# A minibinder at the surface of a LuxR-related regulator

The starting design was a 70-residue, three-helix minibinder that lay against a LuxR C-terminal-related transcriptional regulator from Cypionkella sp., mainly through its first helix.

Target sequence, possibly one domain of the protein: MINVVILESKTFLVDRFSGVLSKWDFVKETSVFQSSLDFQQAMMQFFYDVLLVDLDFSDDSMLDVIRSITKLHPKTAVIAISEKSDPETVLDCVKAGVSGYLLKDDSTFGVKTAITEVLNRGAPISPTVALHLLKRLSVSSNPGIRTQNRQPSLNLTKRESDVIGLFAKGLTTKEVSLELGMSEKTVPVHLRNIYKKLGTSNRKQAVIKAQTLGLIH

Starting binder sequence: NPSEEEERRVQIRLNSNIFKLVKFIVFPDTSKEKEMKEELEEIERQFDSLGEEGKEMLRKIKKLMNIIIN

A model of the two together, with the target as the first chain:
Amino acid sequence: MINVVILESKTFLVDRFSGVLSKWDFVKETSVFQSSLDFQQAMMQFFYDVLLVDLDFSDDSMLDVIRSITKLHPKTAVIAISEKSDPETVLDCVKAGVSGYLLKDDSTFGVKTAITEVLNRGAPISPTVALHLLKRLSVSSNPGIRTQNRQPSLNLTKRESDVIGLFAKGLTTKEVSLELGMSEKTVPVHLRNIYKKLGTSNRKQAVIKAQTLGLIH
Amino acid sequence: NPSEEEERRVQIRLNSNIFKLVKFIVFPDTSKEKEMKEELEEIERQFDSLGEEGKEMLRKIKKLMNIIIN
């Protein structure tokens, strides 16, 4: 049995979702919040198995709410519900840590099906949204999507990652050497190995490539 | 209708695998590499439902996955 929480400002949607969930024996308790502030206070004290969150609140703070619960309660499955299918909005939600994304007018998914899907390690997502994501990723050449390059020649050691990460923060060679407890002469050796692994010829290119490939941060 | 229910279940699984692949690309997790390879293979087996445009998108996603995993 599971505990479900609904974060939704519109009463008719609360009634629709609550009506479905109250009749489902698998749901132990349904909590409802029509205020994100009240929900944020409750999540500091309670764990929920599933959050149904309407993104179409009157302000844009819902991504911050999602980031907060995925950080505080990483086992909570978050299903975003929205009228928006544009890939930028959906990707922002993916980056915030949602487990699923449903369109409000999608007849393919009811709330019960979506919760069942996420509990079975699936990811409930409307077909239109899935296609938009594929199109967005297939044409993206990288700014805004973090990827990790896993070729053996591109695997940075822990030391190399530490070195390039500190240079990305604007530290000098001397500052990097002091922070990591290594000689100033050792830092260039790591940089040379980083350049070779990333296929770059200078520090600025290496920092940019490492950030673009998601190797630091 | 069992045939329609089967097709709906296949579509739900395909969309779920697509979303998981997107999440893996955004947040790579080495503990999930085998699962992601299996999900990509399942998507490929169902590629007739993607059409020609979908097949081309899938080829580009495979190249990205090979970079991330290998």

On binder helix 1, Phe19 sat among target Val94, Gly100, Ala123, Ile125 and Leu133, while Ser16, Lys20 and Lys23 hydrogen-bonded to the target backbone. Phe27, in the following loop, rested on target Lys95, and helix 3 reached target Leu134 and Ser138. All structures and outcomes here came from computation, not measurement. Each mutant was built on and compared with the current lead, the best design up to that point.

## Helix 1 and its neighbours

I25N+I61D replaced isoleucines on helices 1 and 3. Both had grazed target Leu137, and Ile61 also target Leu134. The change was predicted to hurt binding. No reliable pose emerged, but polar side chains may have suited this greasy patch, or the binder's own core, poorly.

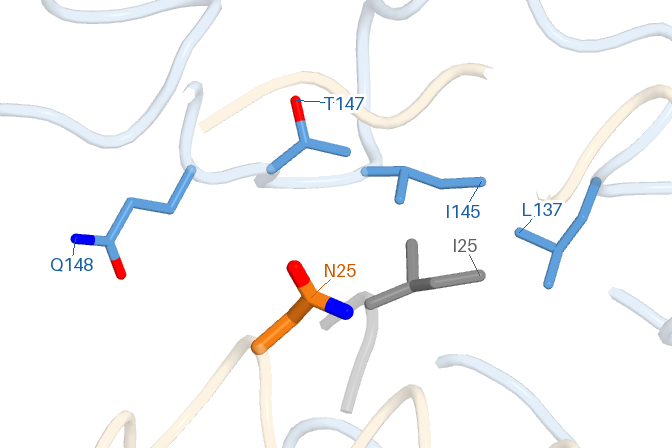
I25N overlaid on the earlier pose, with the old side chain gray, the new one orange and target residues, including Leu137 and Ile145, blue. These views use one predicted model apiece and draw its polar contacts as dashes; the discussion ignores those that don't recur across predictions.

S16W+F19I altered the serine bonded to the backbone of target Ala123 and the ring lying between target Val94 and Ile125. In terms of predicted binding, it was a step backward. The binder could not be placed with confidence. Tryptophan may have crowded the site, or branched isoleucine may have fitted the ring's space badly.

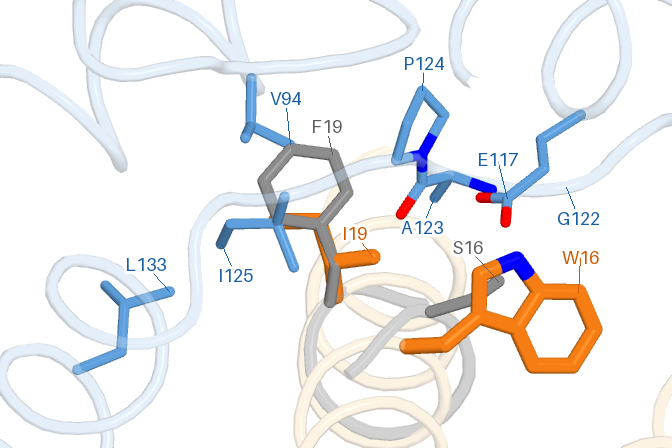
S16W+F19I beside target Val94, Ala123, Ile125 and Leu133.

R8F+E33Q changed Arg8, which hydrogen-bonded to the backbone of target Thr108, and Glu33 on helix 2, which had no lasting contact. Afterward, the binder was expected to hold on about as tightly as before, and the starting design stayed. The pose was uncertain, though the result suggested that the arginine's bond was dispensable.

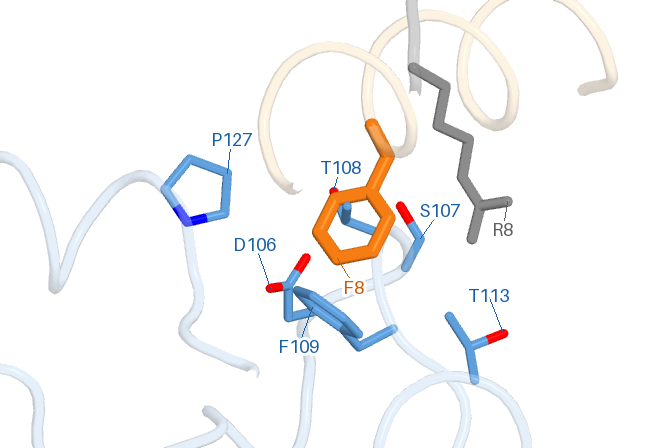
R8F overlaid on the earlier pose, near target Thr108, Phe109 and Thr113.

## The loop and the helix leading into it

F27H+K63R replaced the loop ring resting on target Lys95 and a helix 3 lysine with no regular target partner. The change was predicted to help binding greatly, and this mutant became the current lead. His27 still lay against target Lys95 but also hydrogen-bonded to the backbone of target Val94 and Lys95, while Arg63 remained unengaged. The binder shifted, bringing Ile25 onto target Thr212 and Met57 onto target Leu131. A ring with polar nitrogens plausibly suited the exposed backbone, although neither substitution was tested alone.

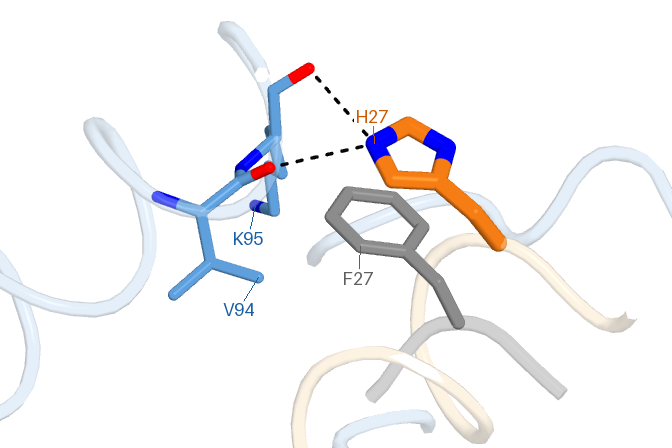
F27H beside target Val94 and Lys95, with the old binder overlaid on the new pose.

F19N+I25V+E35F changed Phe19, now in a pocket of target Val94, Val98, Ser99, Gly100, Ala123 and Ile125. It also changed Ile25, against target Leu137, Thr212 and Leu213, and Glu35, which skimmed target Arg121. For computed binding, this was a large step backward. No dependable pose was found, but small, polar asparagine seemed a poor filling for the pocket.

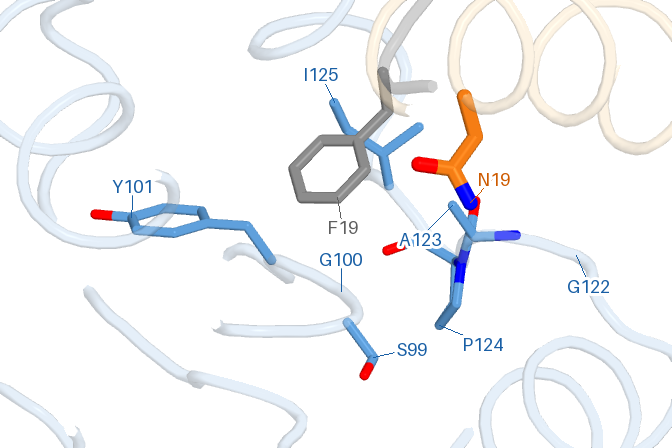
F19N overlaid on the earlier pose, near target Gly100, Ala123 and Ile125.

R8E+P28V replaced Arg8, by now only brushing target Thr108 and Thr113, and loop Pro28, which had no persistent contact. The binder was predicted to hold on far more loosely than the current lead. Neither new residue engaged the target, yet the pose moved. Arg13 gained a salt bridge to target Glu117, while His27 lost its bond to target Lys95 and Met57 left target Leu131. Proline may have braced the loop, though the charge reversal could also have mattered.

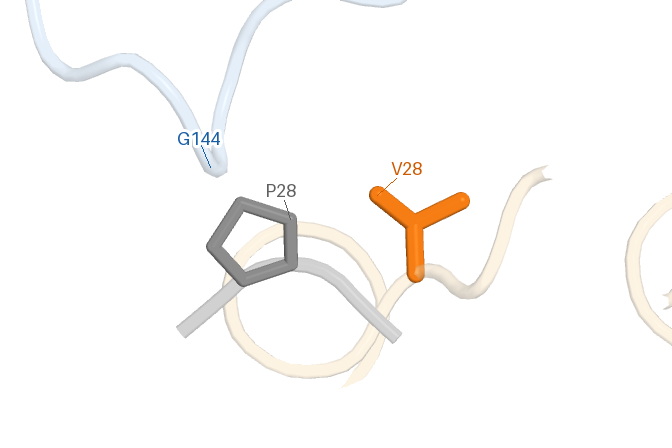
P28V near target Gly144, with the old binder overlaid on the new pose.

V22A+Q46G trimmed Val22, which touched target Val94, Leu133 and Leu137, and Gln46 on helix 2, outside the interface. The change helped modelled binding, and both substitutions were carried forward. Ala22 kept only target Leu133, which Ile18 now reached too. The smaller side chain perhaps let helix 1 settle more snugly, but a role for Gly46 could not be excluded.

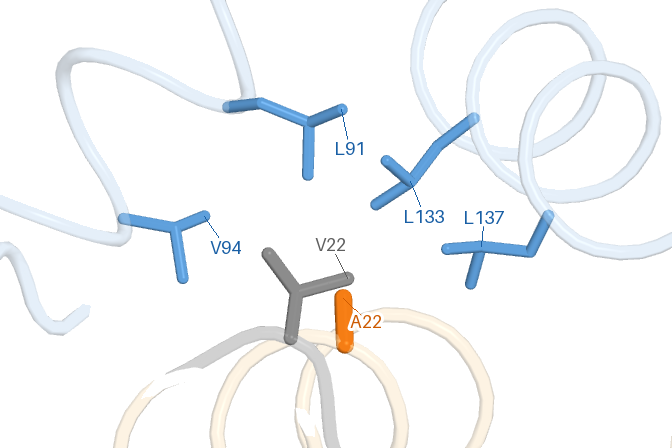
V22A among target Leu91, Val94, Leu133 and Leu137.

## The central pocket and its rim

F19S+H27I replaced the pocket ring and the histidine bonded to target Val94 and Lys95. In predicted binding, it fell far behind the current lead. Ser19 reached only target Ala123 and Ile125, Ile27 touched target Lys95 without hydrogen bonds, and the shifted pose drew Val26 off target Val94. Lost nonpolar burial and lost backbone bonds probably both contributed.

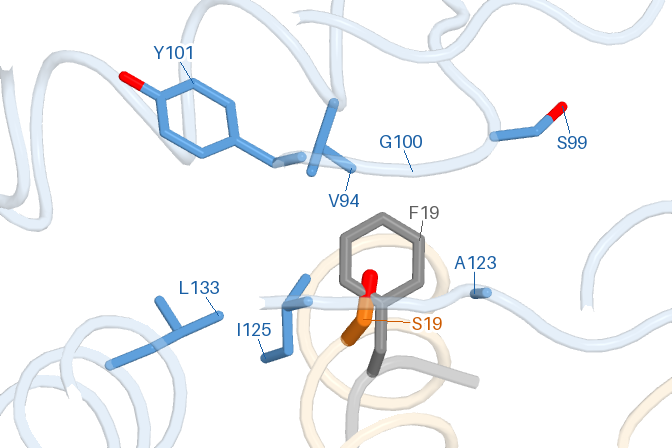
F19S among target Val94, Gly100, Ala123 and Ile125.

I18V+F19Q shortened Ile18, which lay on target Leu133 and Leu134, and exchanged the pocket ring for an amide. The binder's expected grip became much looser. Its placement was unresolved, but burying a polar amide is costly without hydrogen-bond partners, which may have been the trouble.

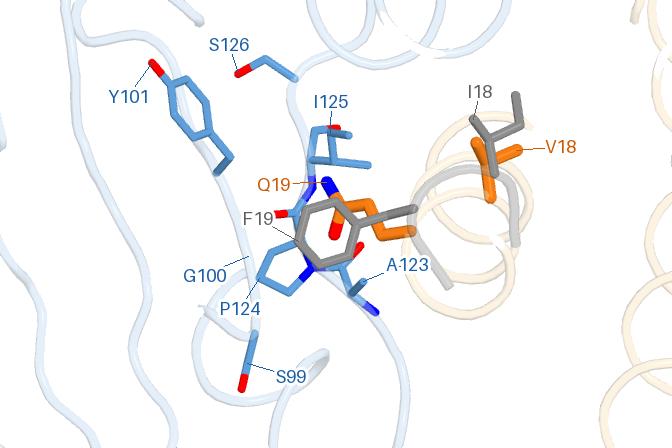
I18V+F19Q overlaid on the earlier pose, near target Gly100, Ala123 and Ile125.

S16A+K23Q changed Ser16, bonded to target Ala123, and Lys23, which leaned on target Val94. The change was neutral for predicted binding and was not kept. Ala16 touched target Ala123 without the bond, and Gln23 added a bond to the backbone of target Val98, which Phe19 no longer reached. These differences may have been minor or may have cancelled.

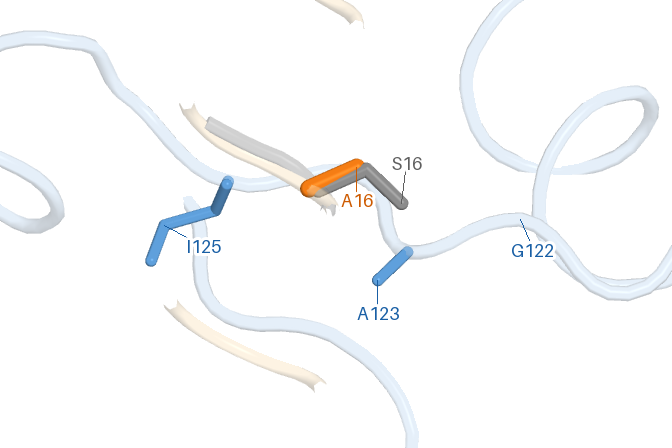
S16A beside target Gly122, Ala123 and Ile125.

## Helix 3 and the adjoining face of helix 1

K23V+K60E+I61L replaced Lys23, on target Val94, along with Lys60 and Ile61, which respectively pressed on and grazed target Leu134. In terms of computed binding, it was an improvement, and it became the current lead. Val23 and Leu61 kept their predecessors' contacts. Glu60 held target Leu134 and added packing and a hydrogen bond with target Ser138. A carboxylate is a good partner for a serine hydroxyl, offering a possible explanation, though the substitutions were not separated.

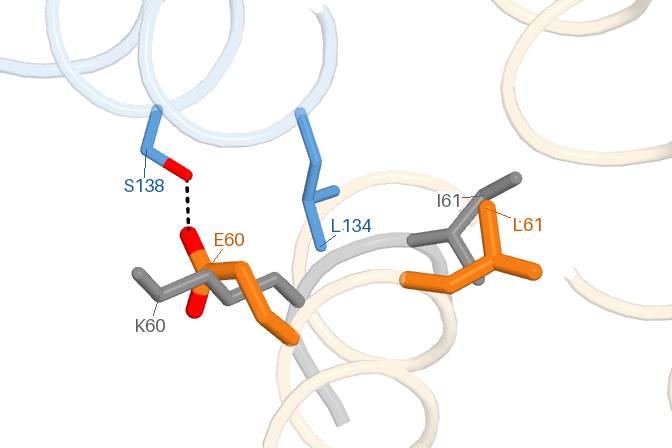
K60E+I61L beside target Leu134 and Ser138.

F19L+V23W shrank the pocket residue and enlarged its neighbour on target Val94. The binder was modelled to hold on about as tightly as the current lead, which stayed. Leu19 retained target Gly100, Ala123 and Ile125, while Trp23 covered target Val94, Val98, Ser99 and Ala123 and bonded to the backbone of target Val98. Tryptophan apparently took over surface that leucine had vacated.

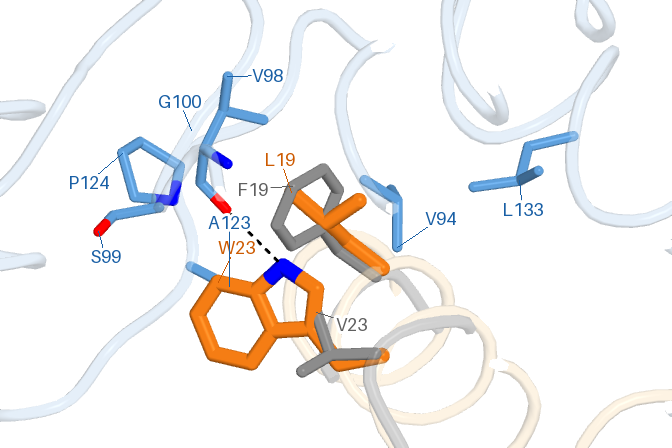
F19L+V23W among target Val94, Val98, Ser99 and Ala123.

F19M+A22P replaced the pocket ring and the alanine against target Leu133. The change was predicted to hurt binding severely. There was no trustworthy pose to inspect, but proline lacks the backbone NH that a helix needs and may have distorted helix 1.

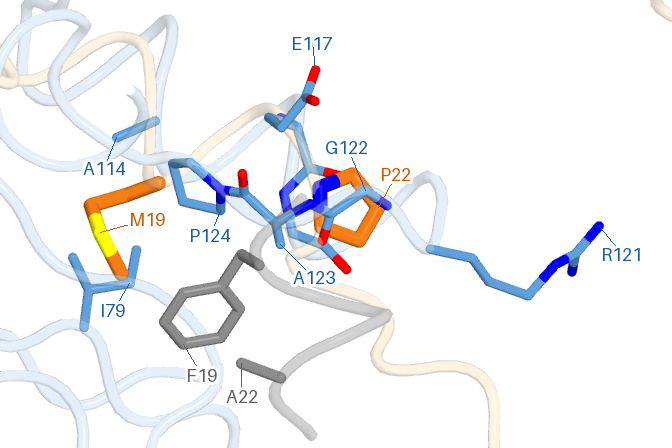
F19M+A22P overlaid on the earlier pose, near target Glu117, Arg121 and Ala123.

G51D+R63K+I67E altered Gly51, in a loop clear of the target, Arg63, by now bonded to target Ser141, and Ile67, against target Lys204. For predicted binding it was neither a gain nor a loss, and it was set aside. Asp51 and Lys63 made no lasting contact, Glu67 still met target Lys204, and His27 lost its bond to target Lys95. This end of helix 3 appeared tolerant.

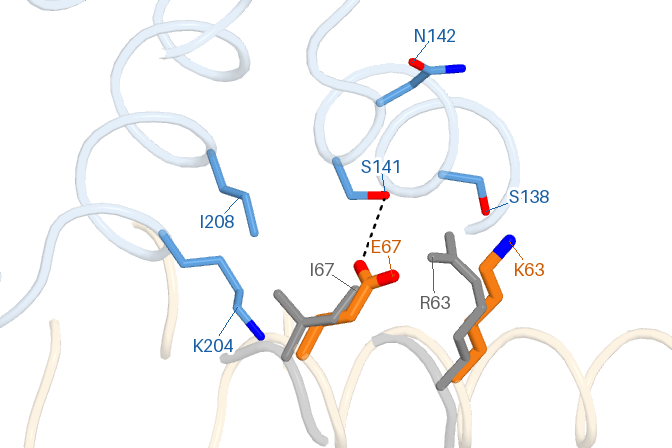
R63K+I67E near target Ser141, Lys204 and Ile208.

## Along the length of helix 1

F19M+I25G+H27E changed the pocket ring, Ile25, now against target Leu137, Ile208 and Lys209, and His27, bonded to target Val94 and Lys95. The binder was expected to hold on more loosely than the current lead. Met19 kept much of the pocket, but Gly25 and Glu27 merely brushed target Lys209, so lost packing and backbone bonds were likely causes. The milder loss here also pointed toward proline as a burden in F19M+A22P.

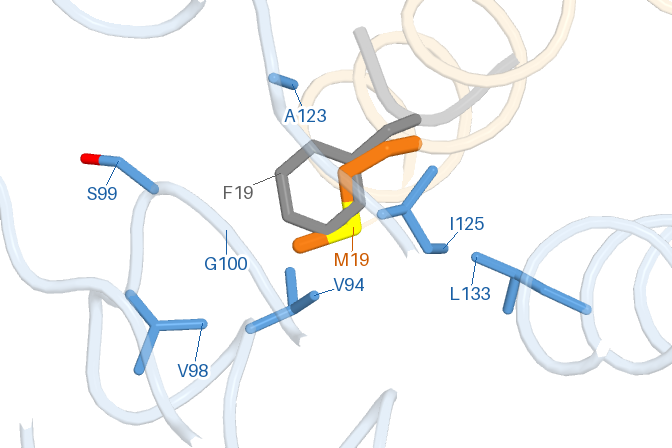
F19M among target Val94, Gly100, Ala123 and Ile125.

Q11M+V23K+E53Q replaced Gln11, which had no stable contact, Val23, on target Val94, and Glu53 of helix 3, which skimmed target Leu131. The change was computed to be neutral for binding and was not adopted. Contacts at those positions stayed the same, and Glu35 gained a salt bridge to target Arg121. Lysine's nonpolar stem seemed to serve much as valine had.

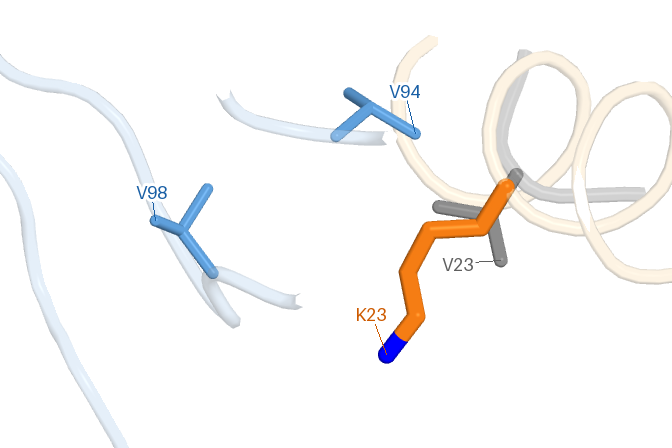
V23K beside target Val94 and Val98.

## The whole interface

The best design carried F27H+K63R, V22A+Q46G and K23V+K60E+I61L. It had a confidently modelled interface and was predicted to bind far better than the starting design.

Final binder sequence: NPSEEEERRVQIRLNSNIFKLAVFIVHPDTSKEKEMKEELEEIERGFDSLGEEGKEMLRELKRLMNIIIN

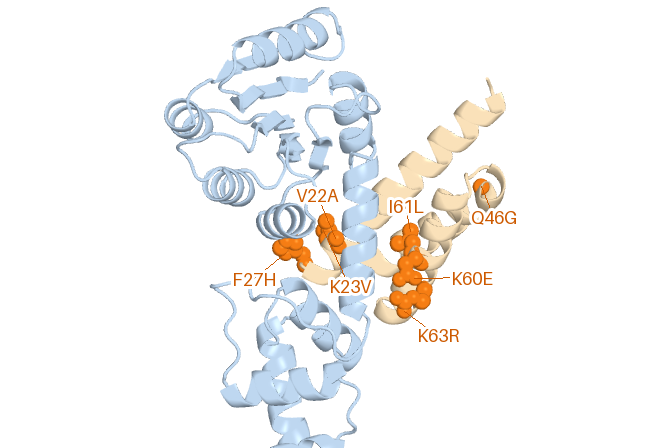
The final complex, with the target pale blue, the binder pale orange and side chains that differ from the start as orange spheres.

Because substitutions always came in groups, the lessons for single positions remained inferences. The predictions favored a large hydrophobic residue at binder position 19, in the pocket between target Val94 and Ile125: phenylalanine, or leucine accompanied by Trp23. They favored histidine at 27 for bonding to the target backbone, a small alanine at 22, and isoleucines at 18 and 25 over the target's nearby leucines. On helix 3, glutamate at 60 suited target Ser138. Position 23 accepted varied side chains that could lie on target Val94, and positions 63 and 67 also tolerated change.

The predictions disfavored designs with polar residues at 19, proline within helix 1, or asparagine or glycine at 25, as well as those that gave up His27 or Pro28 in the loop.